# Nanobody designs against a Polynucleobacter DUF985 protein

The target is a DUF985 domain-containing protein from Polynucleobacter.

Target sequence: MPNNKTQTQTQTQTQTQIQEIVQRLELLPHPEGGFYREVYRAPLMIDVPTLNGTRPAYTSIYFLLPGNSFSAWHKVASDESWFFHSGCSLTIYMMNALGRLEEHILGPDASFQKMIPANTWFAARTNQPDSYSLVSCAVAPGFEFSDFELGRRQQLLDLFGEEYKAIIADLTRE

Starting nanobody, numbered sequentially along its chain: QVQLVESGGGLVQVGGSLRLSCVVSGSTSRNYIIGWYRQAPGKRREMVADIFGEDITIYAGSVKGRFTISRDNAKKTSYLQMNNVKPEDTGVYYCRLTTLEEYWGQGTQVTVSS

Co-folded model of the target and the binder:
């Protein structure tokens, strides 16, 4: 029964693929989870009154999400679009304007992109724990970490109620 | 082998200040997040602060404006300056290092007394 060898070799091969992508794309750990690198920051600066300042017209990143990790619940003050590139499918979980959970799948046999509106709490995880998902994310007006908020478990429970306790607990860093 | 050693915990009066340190030994990655988490009795561990990249910082709402995270990359040391402490800040403070893997220190106790 040499199942342990096959499972160990598959897990090691996935880890090697992740390490190679991280090195090739020069990715950094992200505080929400996963790995990222900013690919573009527009030199055009625009006024954004709601943010009391200026921002690049848009910014974009690579984002790698390993199957044994997740993108924790977070909120960004600008619209953010996700664009699927490779790996397994992933699910974006977002709390809509009515306070209800939406699930959106990106992947090779699903949608290739999804826009998350500004000031929307959202999270993500891959749909296969022994794989990964590689995406790009574009933020317009452009991203600054001052616009980023990482969700806390109790905060999100207070906002959305006990109905969503499990998915809130699953996708928070606390 | 990567090791994280916290120090600087202890007893501090409400409204007082305390500085925690975390020394990282054996690190091999240049790209990392280093942060502080805390655990109060009967509570889950919660994020306090992270520092990463070009010294970008993120704070828990409950400590923003009172705590400051910083680091000295040459000494591989992170600092958490705790000012105007409150009873709610009592707990064990853990240093965390995130690379491709996660590493945790043993923790250092902070007790806020009136």
């Amino acid at each position: 029964m040499p199942n342990n060898k096959t499972q160990t070799q598959t897990q090691t091969q996935t880890q090697t693929q992740i390490q190679e992508i991280v090195q090739r794309l020069e990715l950094l750990p992200h505080p929400e989870g996963g790995f990222y690198r900013e690919v573009y920051r527009a030199p055009l600066m625009i006024d954004v009154p709601t943010l009391n300042g200026t921002r690049p017209a848009y910014t974009s990143i690579y984002f790698l999400l390993p199957g044994n990790s997740f993108s924790a619940w977070h909120k960004v003050a600008s619209d953010e679009s996700w664009f699927f590139h490779s790996g397994c499918s992933l699910t974006i979980y977002m709390m809509n304007a009515l306070g209800r959970l939406e699930e959106h799948i990106l992947g090779p046999d699903a949608s290739f992109q999804k826009m998350i509106p500004a000031n929307t709490w959202f999270a993500a995880r891959t749909n296969q724990p022994d794989s990964y998902s590689l995406v790009s994310c574009a933020v317009a007006p452009g991203f600054e970490f001052s616009d980023f908020e990482l969700g806390r478990r109790q905060q999100l429970l207070d906002l959305f109620g006990e109905e969503y306790k499990a998915i809130i607990a699953d996708l928070t860093r606390e | 082998q990567v090791q994280l050693v916290e120090s600087g915990g202890g007893l501090v009066q409400v409204g007082g200040s305390l500085r925690l340190s975390c020394v990282v030994s054996g690190s091999t990655s240049r790209n990392y997040i280093i942060g502080w988490y805390r655990q109060a009795p009967g509570k889950r561990r919660e994020m306090v602060a992270d520092i990463f990249g070009e010294d970008i910082t993120i704070y828990a709402g409950s400590v923003k404006g009172r705590f400051t995270i910083s680091r000295d990359n040459a000494k591989k040391t992170s600092y958490l300056q705790m000012n105007n402490v409150k009873p709610e800040d009592t707990g064990v403070y853990y240093c965390r290092l995130t690379t491709l893997e996660e590493y945790w220190g043993q923790g250092t106790q902070v007790t806020v007394s009136s």

All structures and outcomes described here are computed predictions, plausible but unconfirmed by measurement.

## T98V

In which direction does T98V push predicted binding?

Upward, and this becomes the best design so far. Thr98, in the binder's CDR3, only grazes the target's Pro29, and Val98 does the same, so the contacts do not explain the gain. Valine keeps threonine's branched shape but has a methyl in place of the hydroxyl, which may better suit a position beside a nonpolar proline ring.

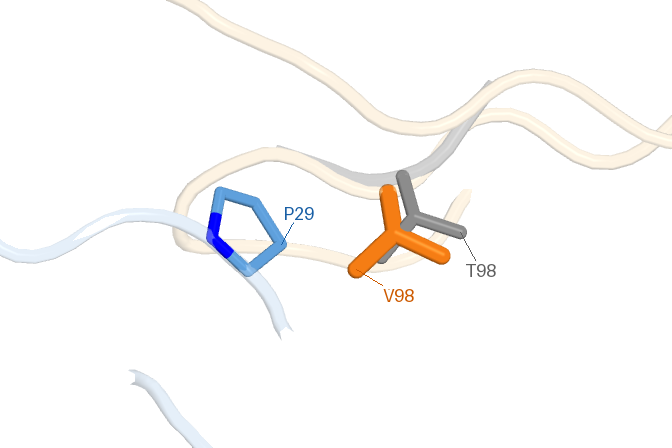
T98V is shown beside the target's Pro29, with the old side chain gray, the new one orange and the target residue blue. Throughout, dashed lines are the polar contacts of just the one model drawn; some don't hold up in repeat predictions, and the text doesn't count them.

## Y32I and I33F

Is Y32I with I33F an upgrade over the best design so far?

No, it is a large predicted downgrade, and both are dropped. In CDR1, Tyr32 brushes the target's Pro29, while Ile33 rests against its Pro29, His30 and Pro31. After the replacements, the binder cannot be placed reliably. A phenyl ring may be too bulky at position 33, though either change could be responsible.

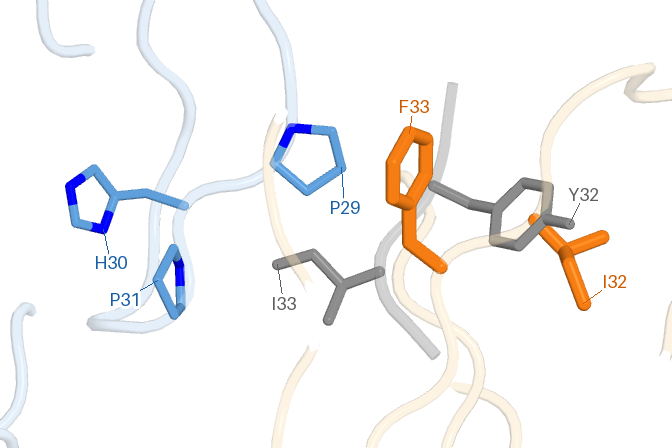
I33F and Y32I are laid onto the earlier design's pose, beside the target's Pro29, His30 and Pro31.

## I33R and I58L

Do I33R and I58L tighten or loosen the modelled complex?

They loosen it greatly and are not kept. The binder's Ile33 lies along the target's Pro29 to Pro31, and Ile58, in CDR2, meets the target's Pro31, Phe145 and Phe148. No dependable pose emerges afterward. Charged arginine seems a poor match for this largely nonpolar surface, but leucine's different branching could also matter.

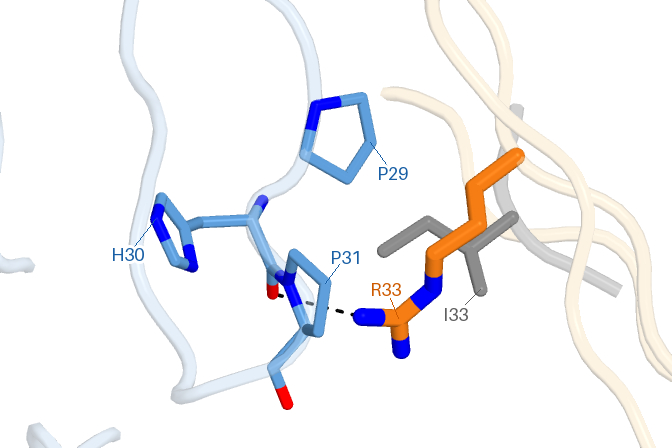
I33R is shown with the target's Pro29, His30 and Pro31.

## F52Y

Is F52Y deleterious to predicted binding?

Yes, severely, so phenylalanine stays. Phe52, in CDR2, presses against the target's Pro31 and Phe145, whereas with Tyr52 the binder's placement is uncertain. Tyrosine adds only a hydroxyl, which suggests that this nonpolar spot has little tolerance for extra length or polarity at the ring's tip.

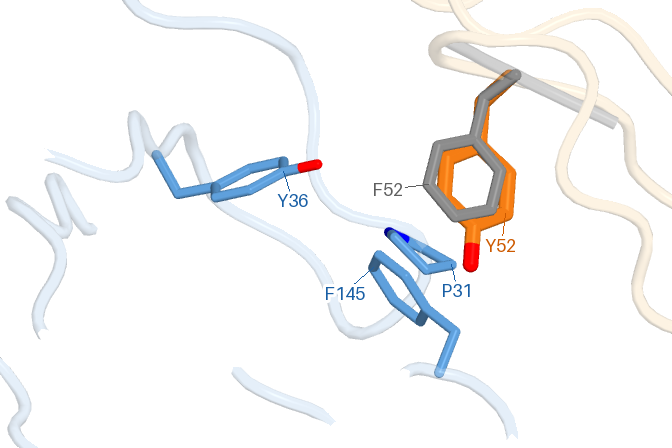
F52Y is shown with the target's Pro31, Tyr36 and Phe145.

## Y32G and I33L

Could Y32G with I33L weaken the interaction?

Unlikely; the pair is predicted to strengthen it greatly and joins T98V in the best design so far. The binder's Gly32 skims the target's Pro29, as Tyr32 did. Leu33 still sits against the target's Pro29 and Pro31, but no longer against His30.

These contacts do not account for the gain. Leucine may fit the prolines more comfortably, or glycine may let CDR1 relax, but neither replacement is tested alone.

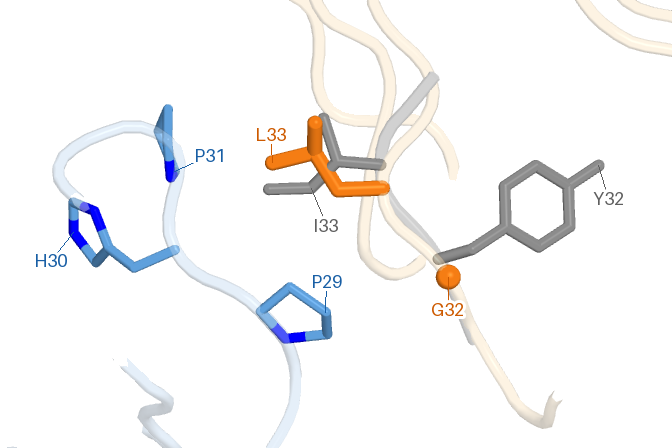
I33L and Y32G are shown with the target's Pro29, His30 and Pro31.

## D50N

Does D50N weaken binding?

Yes, predicted binding falls sharply, and aspartate stays. Asp50, in CDR2, has only a glancing contact with the target's Pro31. Asn50 keeps it and just reaches the target's Leu150, which leaves the loss unexplained. The side chains are similar in size, so the negative charge may matter, perhaps by supporting the binder's own structure.

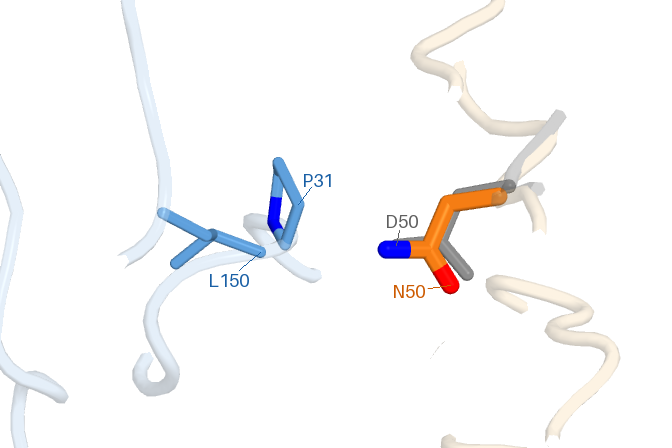
D50N is shown with the target's Pro31 and Leu150.

## D50N and I58M

In which direction do D50N and I58M push predicted binding?

Downward, so neither is carried forward. The binder's Asn50 grazes the target's Pro31, as Asp50 does. In the best design so far, Ile58 leans on that proline, while the longer Met58 also reaches the target's Phe148. The loss is smaller than with D50N alone, so methionine may recover some ground through this nonpolar contact.

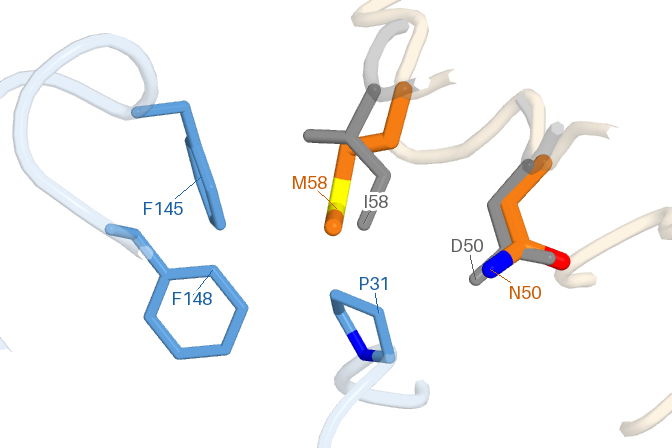
I58M and D50N are shown with the target's Pro31, Phe145 and Phe148.

## I58Q and L100K

Is I58Q with L100K an upgrade for binding?

No, it is a steep predicted downgrade and is set aside. Beforehand, Ile58 rests on the target's Pro31, and Leu100, in CDR3, nestles against the target's Gln19, Val22 and Phe35. Afterward, the binder sits differently. Gln58 hydrogen-bonds to the backbone of the target's His30, while Lys100 lies against the target's Glu144 and makes a backbone hydrogen bond to its Arg41. These polar contacts apparently cannot make up for the lost hydrophobic ones.

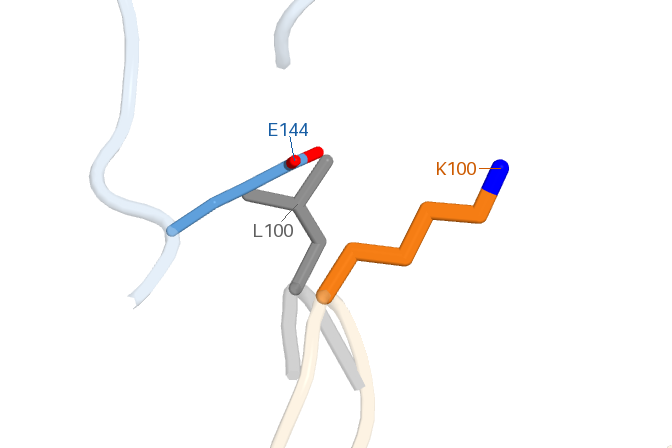
L100K is shown beside the target's Glu144, with the old binder laid onto the new pose.

## F52W and R96E

Do F52W and R96E tighten or loosen the computed complex?

They loosen it markedly, and both are discarded. The binder's Phe52 contacts the target's Pro31 and Phe145, while Arg96, in CDR3, sits near the target's similarly charged Arg173. Glutamate could in principle turn repulsion into attraction, yet this design yields no trustworthy pose. Tryptophan may be too large, or Arg96 may have a structural role; the two effects cannot be separated.

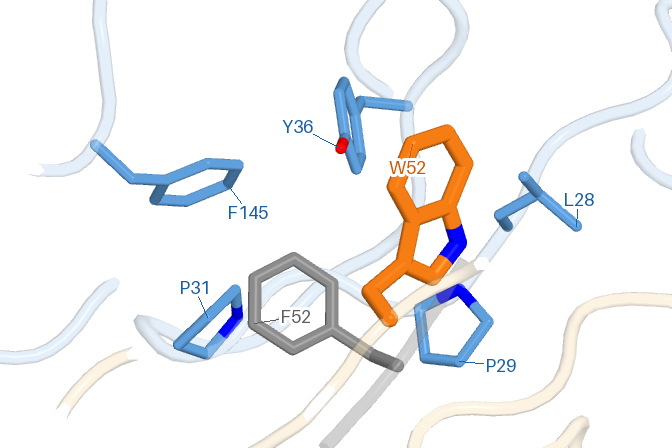
F52W is shown with the target's Leu28, Pro29, Pro31, Tyr36 and Phe145.

## E101L

Is E101L deleterious to binding?

No, it is predicted to be neutral, and the best design so far stands. Neither Glu101 nor Leu101, in CDR3, keeps steady contact with the target, which may be why losing the charge matters little. Elsewhere, the binder's Tyr37 settles against the target's Arg173, without evident benefit.

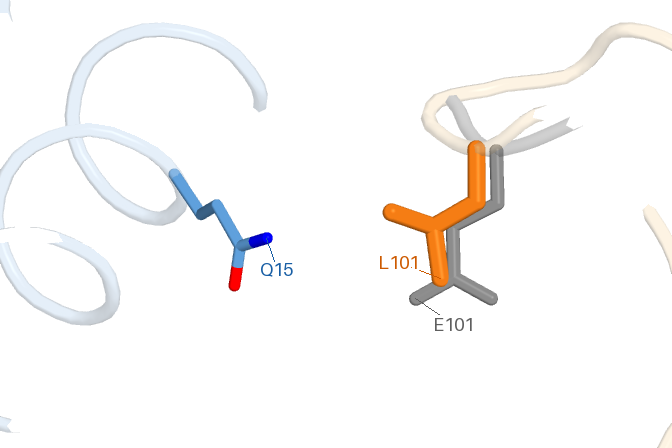
E101L is shown with the target's Gln15.

## I56V and L100Y

Could I56V with L100Y weaken the interaction?

Yes, the pair is expected to weaken it substantially and is not kept. In CDR2, the shorter Val56 preserves Ile56's contact with the target's Phe145. Tyr100 still meets the target's Gln19 and Val22 but loses leucine's contact with Phe35, while the binder's Tyr37 gains one with the target's Arg173. Tyrosine may fit this patch less snugly than leucine, although valine could share the cost.

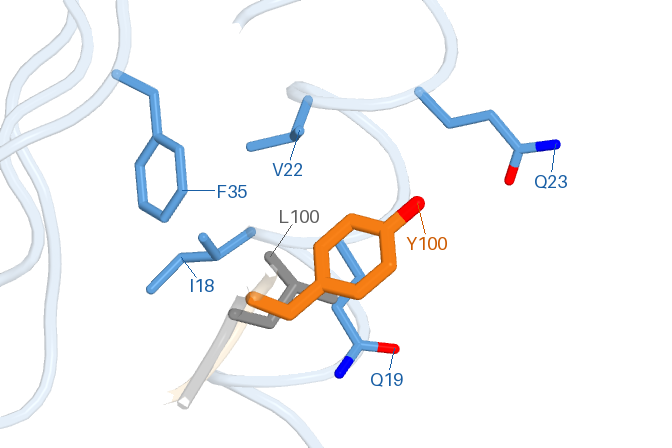
L100Y is shown with the target's Ile18, Gln19, Val22, Gln23 and Phe35.

## T99V

Does T99V weaken binding?

No, predicted binding looks about the same, and threonine stays. In CDR3, Thr99 and Val99 both lightly touch the target's Pro29 and Phe35, and the binder's Tyr37 again picks up the target's Arg173. The same hydroxyl-to-methyl exchange helps at position 98, so its value seems to depend on the exact location.

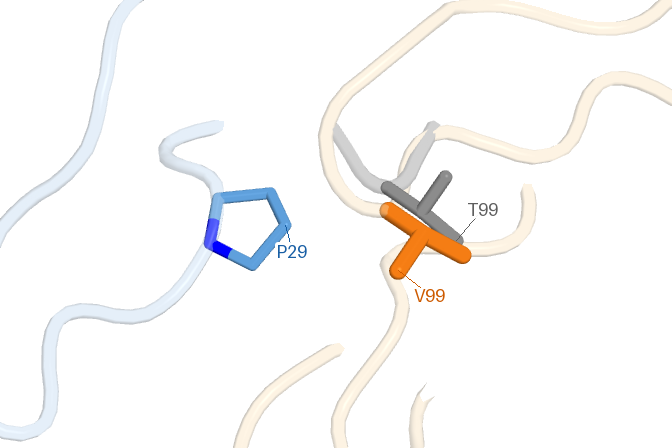
T99V is shown with the target's Pro29.

## L33F

In which direction does L33F push predicted binding?

Far downward, so leucine remains. The binder's Leu33 fits against the target's Pro29 and Pro31, but with Phe33 no convincing arrangement of the complex appears. A rigid aromatic ring probably crowds this stretch of the target. Because this replacement comes alone, it also suggests that Phe33 could be enough to explain the earlier loss with Y32I and I33F.

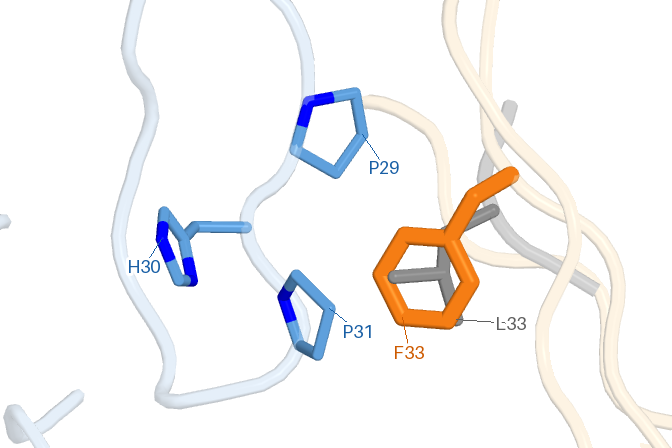
L33F is shown with the target's Pro29, His30 and Pro31.

## T28D and S29I

Is T28D with S29I an upgrade over the best design so far?

Yes, it is a predicted upgrade, and both are carried forward alongside Y32G, I33L and T98V. Neither CDR1 position makes lasting contact with the target before or after, so the contacts offer no explanation. An indirect effect on the loop's shape is possible, but neither replacement can be credited individually.

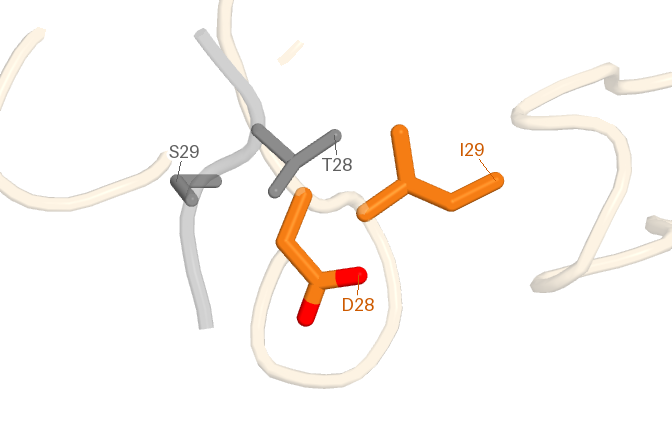
T28D and S29I are shown, with no target residue near enough to be drawn.

## F52Y with the altered CDR1

With CDR1 now altered, does F52Y tighten or loosen the modelled complex?

It again loosens it greatly and is dropped. This time the binder can be placed: Tyr52 keeps phenylalanine's contacts with the target's Pro31 and Phe145 and adds one with its Tyr36. Touching more of the target is therefore no guarantee of a better design. The hydroxyl may cause crowding, or be shielded from water without a hydrogen-bond partner.

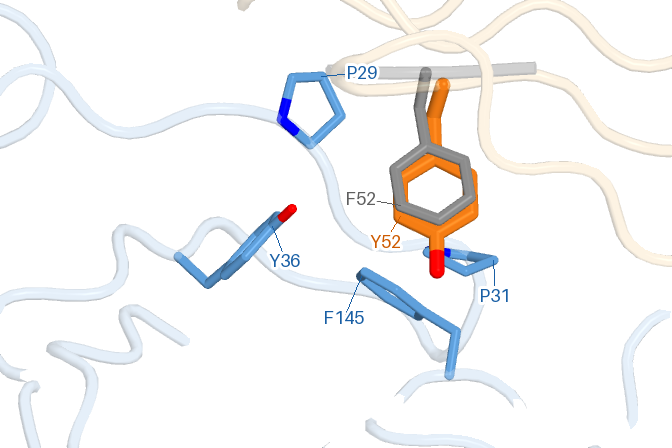
F52Y is shown with the target's Pro29, Pro31, Tyr36 and Phe145.

## G32V and L33Y

Is G32V with L33Y deleterious to predicted binding?

Yes, strongly, and neither is retained. The binder's Gly32 brushes the target's Pro29, and Leu33 rests on its Pro29 and Pro31; with both replaced, the pose is unreliable. Tyrosine probably shares phenylalanine's problem of bulk at position 33, though valine could also restrict a backbone shape that glycine allows.

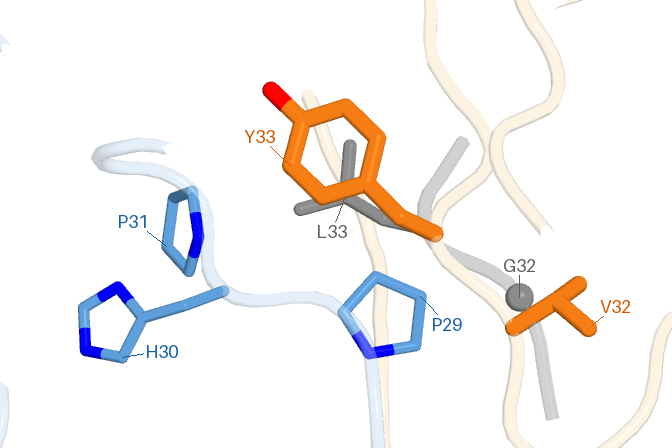
L33Y and G32V are shown with the target's Pro29, His30 and Pro31.

## G53M and T99R

Could G53M with T99R weaken the interaction?

Yes, a large weakening is predicted, so both are left behind. In CDR2, Gly53 grazes the target's Leu28, and Met53 grazes its Tyr36 as well. Arg99 keeps threonine's faint contacts with the target's Pro29 and Phe35, but the neighboring Leu100 loses its hold on Phe35. That contact also disappears in the design with L100Y, hinting that it matters, although either replacement here could be the cause.

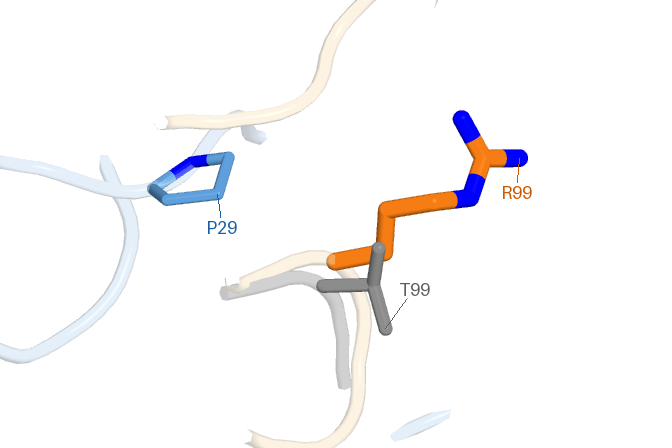
T99R is shown with the target's Pro29.

## F52Y and V98P

Do F52Y and V98P weaken binding?

Yes, predicted binding drops steeply, and neither is adopted. In the best design so far, Phe52 lies against the target's Pro31 and Phe145, and Val98 now sits against its Pro29. The new design has no well-defined pose. F52Y is very costly by itself, so the effect of proline, which constrains the backbone, remains unknown.

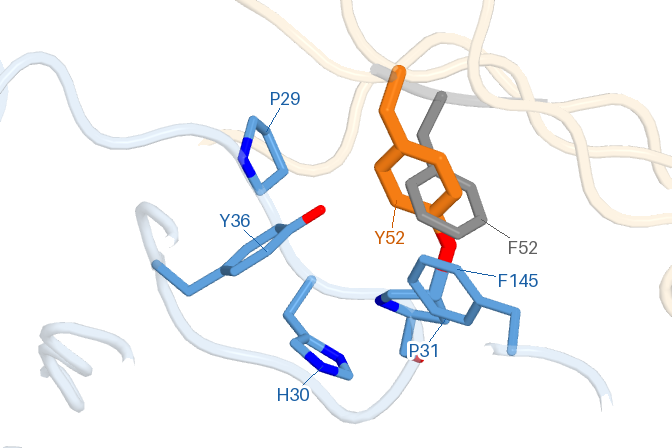
F52Y is shown with the target's Pro29, His30, Pro31, Tyr36 and Phe145.

## T28D, S29I, Y32G, I33L and T98V together

The best design overall carries these replacements. It is predicted to bind far better than the starting nanobody, and its interface is modelled with confidence.

Final sequence: QVQLVESGGGLVQVGGSLRLSCVVSGSDIRNGLIGWYRQAPGKRREMVADIFGEDITIYAGSVKGRFTISRDNAKKTSYLQMNNVKPEDTGVYYCRLVTLEEYWGQGTQVTVSS

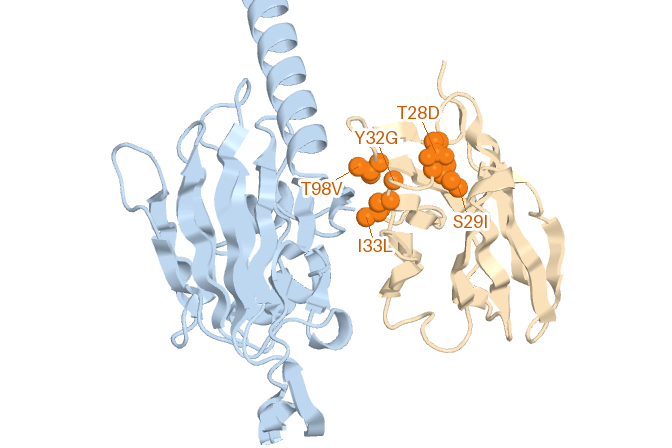
The whole final complex is shown with the target pale blue, the binder pale orange and the side chains that differ from the start as orange spheres.

What does this target want from a binder?

The predictions favor closely fitted nonpolar side chains around the target's Pro29 and Pro31. The binder's Leu33 spans both, and Val98 rests on Pro29. Phe52, Ile56 and Ile58 together cover the target's Pro31, Phe145 and Phe148. Leu100 engages the target's Gln19, Val22 and Phe35, while Asn31 lies against its Leu28.

Within the binder, they favor leucine at 33 paired with glycine at 32, phenylalanine at 52, valine at 98, and keeping aliphatic side chains at 56, 58 and 100. They also favor Asp50 and the pair Asp28 and Ile29, for reasons the contacts do not reveal. Making position 99 or 101 more hydrophobic brings no clear gain.

The clearest things to avoid, on these predictions, are phenylalanine at 33, asparagine at 50 and tyrosine at 52. Paired replacements also argue, less conclusively, against arginine or tyrosine at 33, tryptophan at 52, polar side chains at 58 and 100, and changes that draw position 100 away from the target's Phe35.